# Side-chain swaps in a minibinder against a cupin domain

The target was a cupin domain-containing protein, possibly one domain of a longer chain. Its site consisted mostly of β-strands rich in nonpolar side chains, bordered by loops carrying several acidic residues.

Target sequence: MRHGTMVLRYYAPKGGVDLQTPHEQDEVYIVASGTGWFVNGVNRVPFAPGDVLFAPAGAVHRFEEFTSDFATWVVFYGPKGGEQP

Starting 80-residue minibinder: SEEEERLFREFLEAAREFKRNFAKRGRVVVIRASLSALRALEEDEDEVDFEIEDKSPEKVRIARRFLRALLRLVRLLLSQ

Every structure and binding outcome described here was computed, not measured. Target residues are always labelled as such; all others belong to the binder.

At the start, the binder's single strand paired its backbone with target V52 and F54. Helices 1 and 3 lay against the nonpolar surface, and helix 2 met target P49 and G50. Each variant was built on the running best and compared with it.

## The nonpolar face and the paired strand

F11Y reduced predicted binding and was dropped. Both rings at this helix 1 position rested against target M6 and Y77, and tyrosine made no new hydrogen bond with the target. Its hydroxyl may have been costly to bury without a partner.

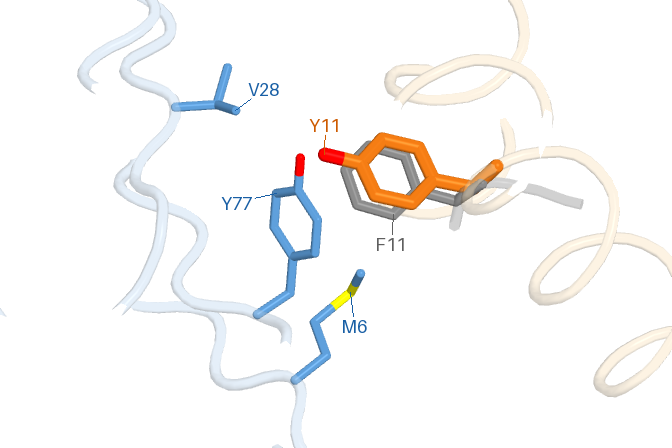
F11Y beside target M6, V28 and Y77, with the old side chain gray, the new one orange and target residues blue. The close-ups each come from a single predicted structure, whose polar contacts are dashed; the text follows the consensus of the predictions, so the two can differ.

L78I, in helix 3, left predicted binding essentially unchanged and was not kept. Leucine had reached target L8 and W73, whereas isoleucine reached only target W73. The lost contact seemed dispensable, perhaps because V74 and L77 also covered target L8.

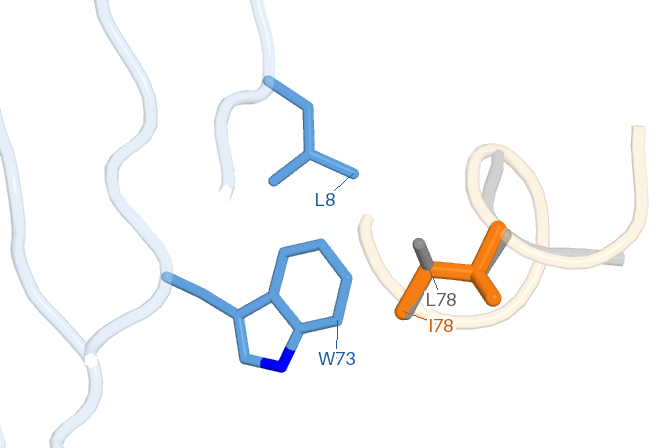
L78I with target L8 and W73.

The strand swap V30M was predicted to be tolerated, without a gain. Methionine kept valine's contact with target L53 and extended to target V45 and F47. Meanwhile V29 lost its packing against target F54, and I31 against target V52, which may have offset the longer reach. The starting design remained the running best.

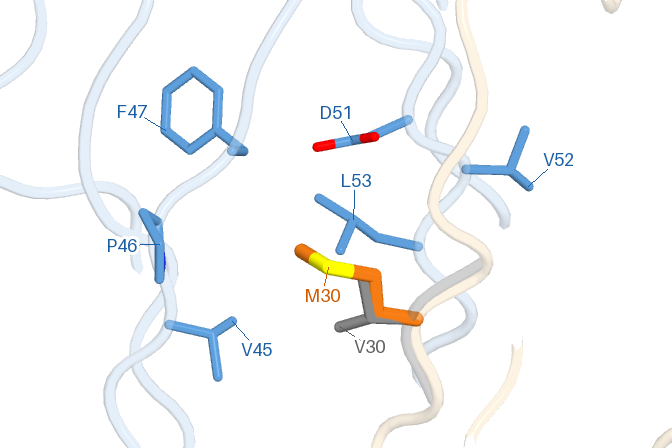
V30M among target V45, F47, V52 and L53.

## The helix ends and the loops flanking the strand

With E4L+L35T, computed binding went up, and this variant became the running best. Early in helix 1, glutamate had made no lasting target contact, while leucine settled against target H3, whose ring offers a flat surface for nonpolar packing. In helix 2, the smaller threonine kept target P49 but let go of target G50. Elsewhere, L77 replaced F11 against target M6, and L78 reached target M1. This variant alone could not divide the credit between the swaps.

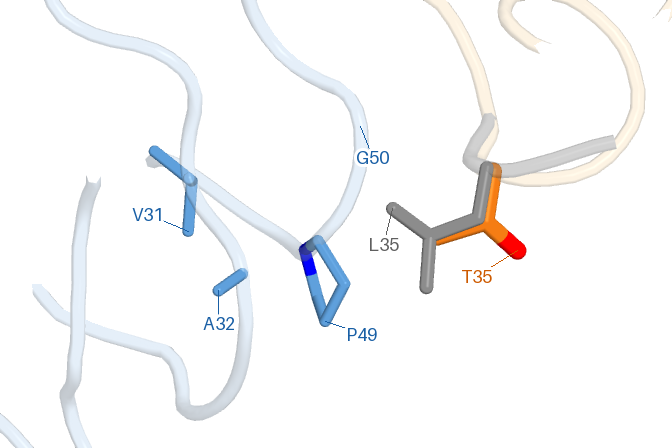
L35T near target A32, P49 and G50.

L4H+F18V was predicted to be damaging and was discarded. Histidine lost leucine's contact with target H3. Further along helix 1, valine still met target F54, though it offered less surface than phenylalanine. R16 and K19 also lost packing against target E83 and D26, respectively. Either swap could have been responsible.

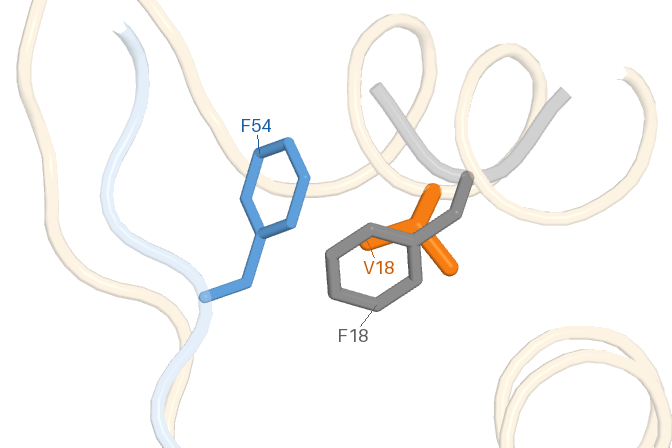
F18V next to target F54.

V28E+S34Q made little difference to computed binding, so the running best stood. In the loop before the strand, glutamate retained target F38 and N40 but lost target A55. In the loop after it, serine had only grazed the target, while Q34 formed a backbone-to-backbone hydrogen bond with target G50. Its neighbour A33 lost a hydrogen bond to target D51, so gains and losses may have cancelled.

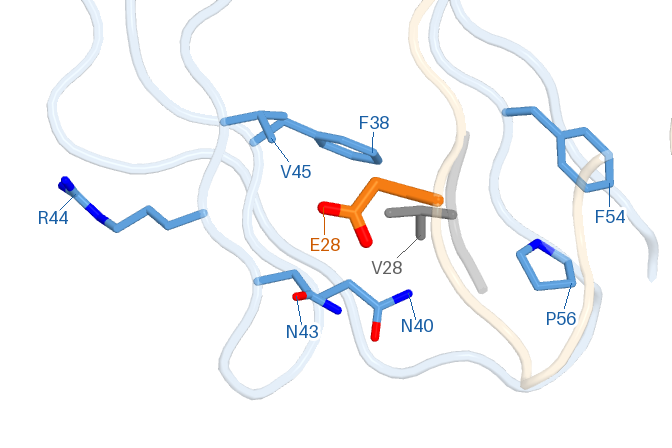
V28E with surrounding target residues, including F38, N40 and F54.

Predicted binding stayed about level with T35Q+L78I, and neither swap was retained. Glutamine kept the contact with target P49 and added a hydrogen bond to the backbone of target A32. Isoleucine held target W73 but gave up target M1 and L8. In this pairing, an extra hydrogen bond brought no net benefit.

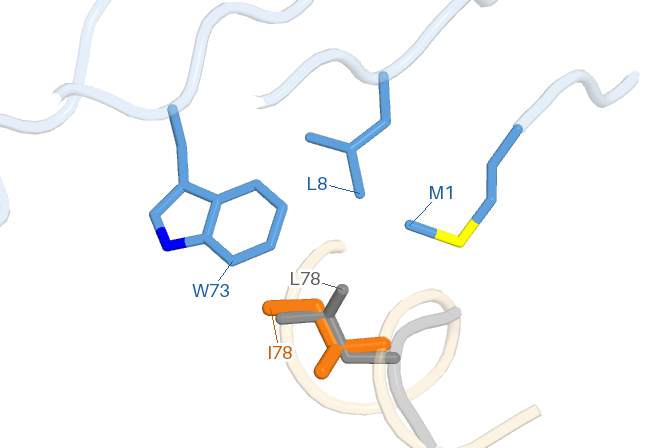
L78I alongside target M1, L8 and W73.

R27E improved predicted binding and joined E4L+L35T in the running best. This loop residue stayed peripheral: arginine brushed target P56, and glutamate brushed target F54 and P56. Elsewhere, V30 gained target V45, A37 gained target G50, and L38 replaced T35 against target P49, while I31 and L38 lost packing against target V52. The charge reversal may have acted indirectly, but the contacts did not clearly explain the gain.

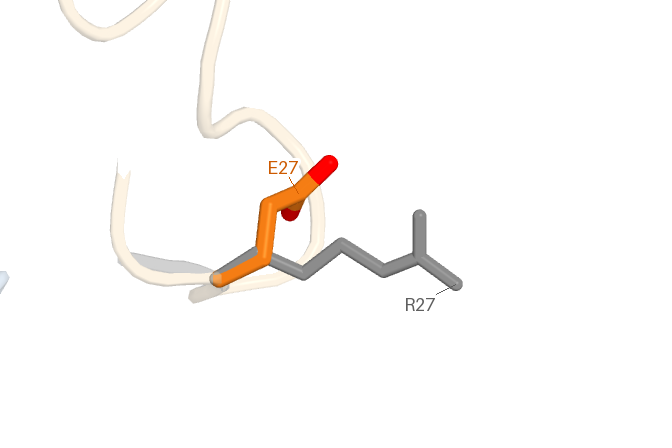
R27E, with no target residue near enough to be drawn.

Computed binding went down with L4E+E43G, which was set aside. Restoring glutamate at position 4 removed the contact with target H3, and F11 replaced L77 against target M6. Loop position 43 had no persistent target contact with either residue, although glycine could have loosened the binder's fold.

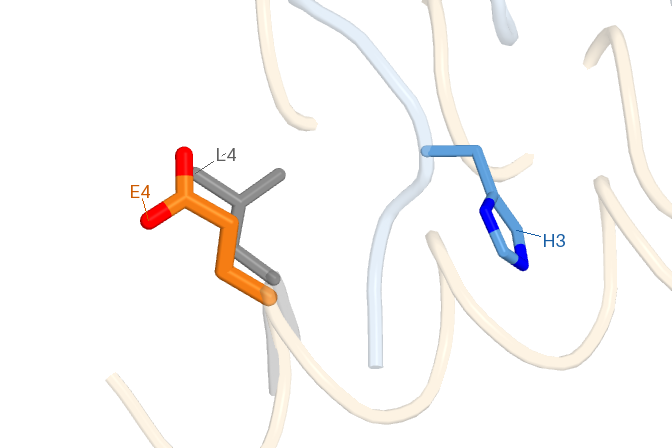
L4E beside target H3.

L4Q sharply reduced predicted binding, so leucine stayed. Glutamine did not hold target H3, and target M6 again passed from L77 to F11. This swap isolated position 4. Since glutamate, histidine and glutamine all lacked leucine's contact, nonpolar packing against target H3 was the likeliest reason for its value.

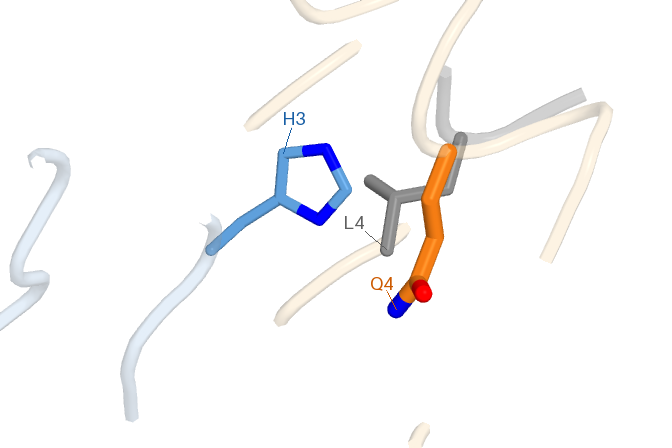
L4Q beside target H3.

## Helices 2 and 3 around the target's pairing strand

F66V, in helix 3, was predicted to be damaging and was not kept. Phenylalanine had touched target V28, whereas valine touched target F54 instead. K19 and A23 both lost target F54, and K19 also lost packing against target D26. The large ring may have supported the seating of helix 1 as well as making its own contact.

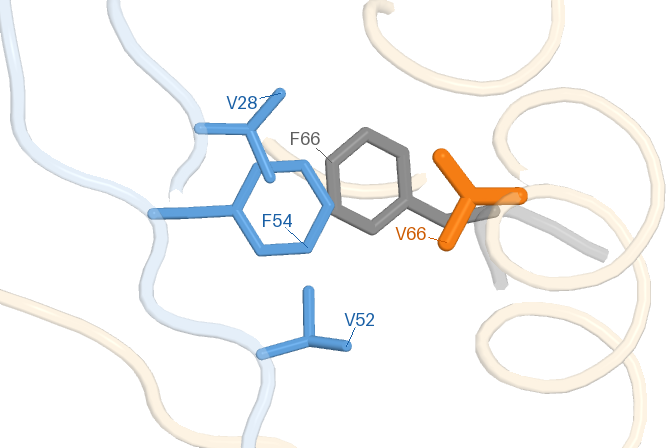
F66V with target V28, V52 and F54.

L67Y lowered computed binding, leaving the running best in place. Tyrosine preserved this helix 3 position's contact with target V52 and added a hydrogen bond to the backbone of target G50. However, L41 lost target I30 and V74 lost target L8, suggesting that fitting the ring disturbed packing elsewhere.

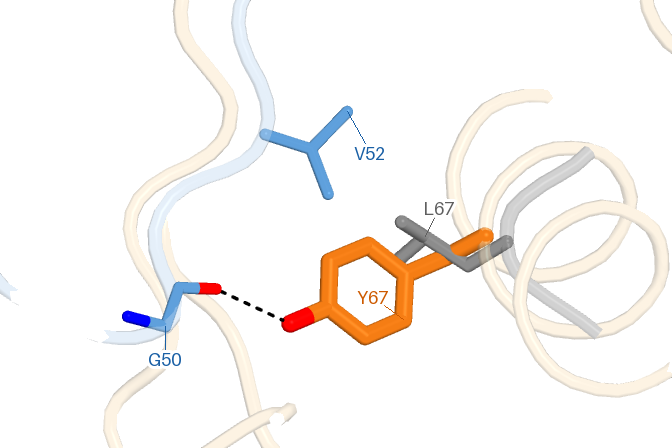
L67Y near target G50 and V52.

For A33K+S34M, in the loop leading into helix 2, predicted binding was reduced and the pair was dropped. Both original residues had only skimmed the target. Lysine lay against target G50 and made a backbone hydrogen bond to target D51, while methionine found no stable partner. L38 lost target P49 and G50, and L41 lost target I30, so poorer seating of helix 2 may have outweighed the local gains.

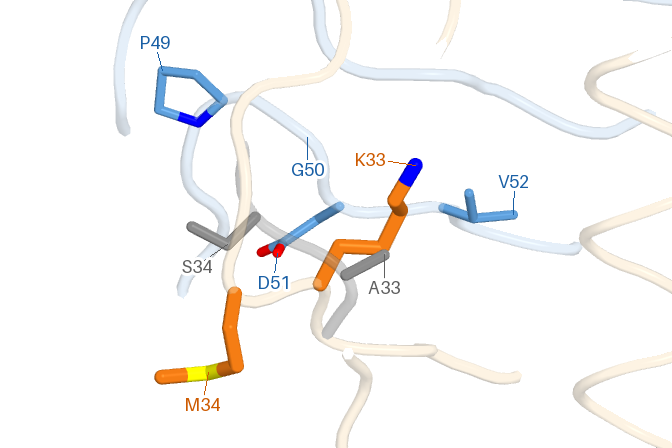
A33K+S34M along target P49, G50, D51 and V52.

V60R+L78I was predicted to be tolerated but offered no advance, and was not carried forward. Neither valine nor arginine at position 60 in helix 3 engaged the target steadily. Isoleucine again kept target W73 and lost target L8, in line with its neutral result as a single swap.

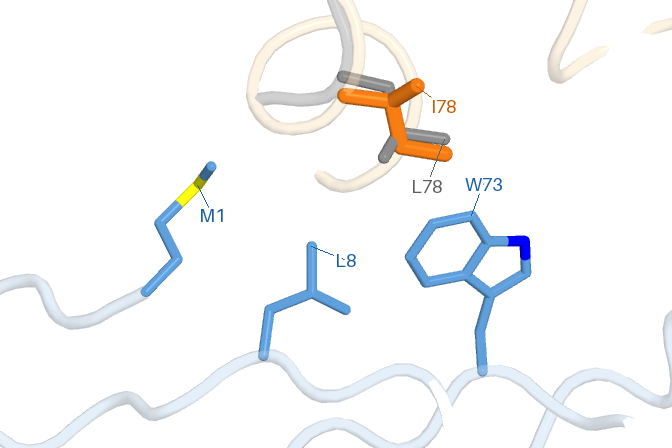
L78I shown with target M1, L8 and W73.

Computed binding fell with T35F, and threonine was retained. Threonine had by then only a glancing contact with target P49, whereas phenylalanine covered target A32, P49 and G50. Along the same helix, A37, L38 and L41 lost target G50, P49 and I30, respectively. The bulky ring apparently gained its contacts at its neighbours' expense.

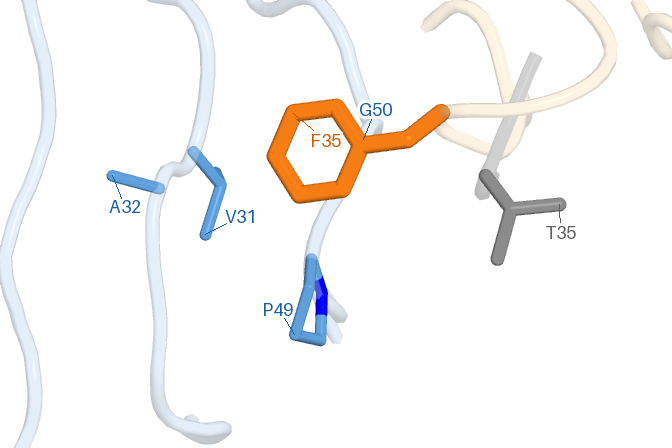
T35F against target V31, A32, P49 and G50.

L38Y, in helix 2, reduced predicted binding and was rejected. Leucine had rested on target P49 and G50. Tyrosine met target I30 and G50, hydrogen-bonding to the latter's backbone. As with L67Y, L41 lost target I30 and V74 lost target L8, and the new bond probably could not repay that lost packing.

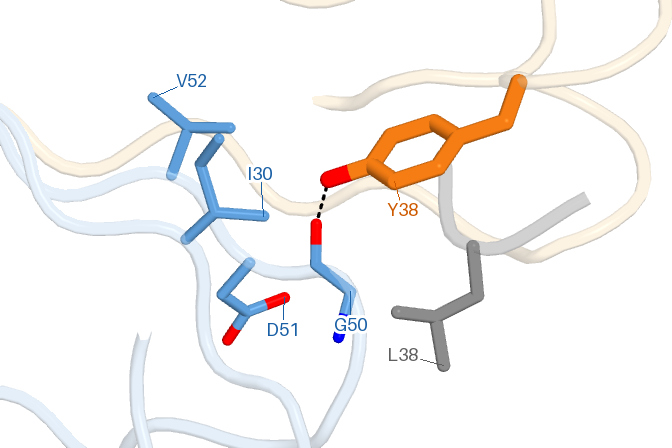
L38Y with target I30, G50, D51 and V52, the old binder superimposed on the new pose.

## The whole interface

The overall best design carried E4L+R27E+L35T, and its predicted binding was greatly improved over the start. Its interface was modelled with confidence.

Final sequence: SEELERLFREFLEAAREFKRNFAKRGEVVVIRASTSALRALEEDEDEVDFEIEDKSPEKVRIARRFLRALLRLVRLLLSQ

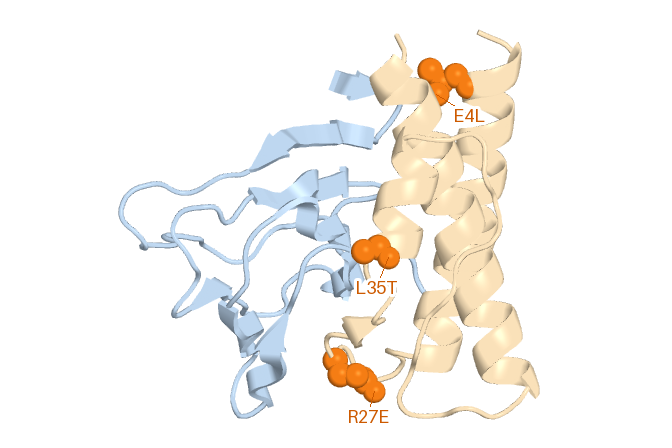
The final complex, with the target pale blue, the binder pale orange and side chains that differ from the start as orange spheres.

The predictions favored a paired strand flanked by nonpolar packing. V29 and I31 supplied backbone hydrogen bonds to target F54 and V52. In helix 1, F8, F11 and F18 covered target M6, Y77 and F54. In helix 3, F66, L67, L70, V74 and L77 covered target V28, V52, I30 and L8. At the rim, R16, K19 and R32 formed salt bridges with target E83, D26 and D51, though no variant swapped them.

The clearest predicted preference was for leucine over a polar residue at position 4, against target H3. The models also favored glutamate over arginine at 27, phenylalanine at 11 and 66, and leucine at 38 and 67. They tolerated methionine at 30, isoleucine at 78 and, in a paired swap, glutamine at 35.

They disfavored adding a hydroxyl at 11, shrinking 66, and placing aromatic bulk at 35, 38 or 67. Around target G50, a new contact or hydrogen bond went with weaker predicted binding whenever L41 also lost its hold on target I30.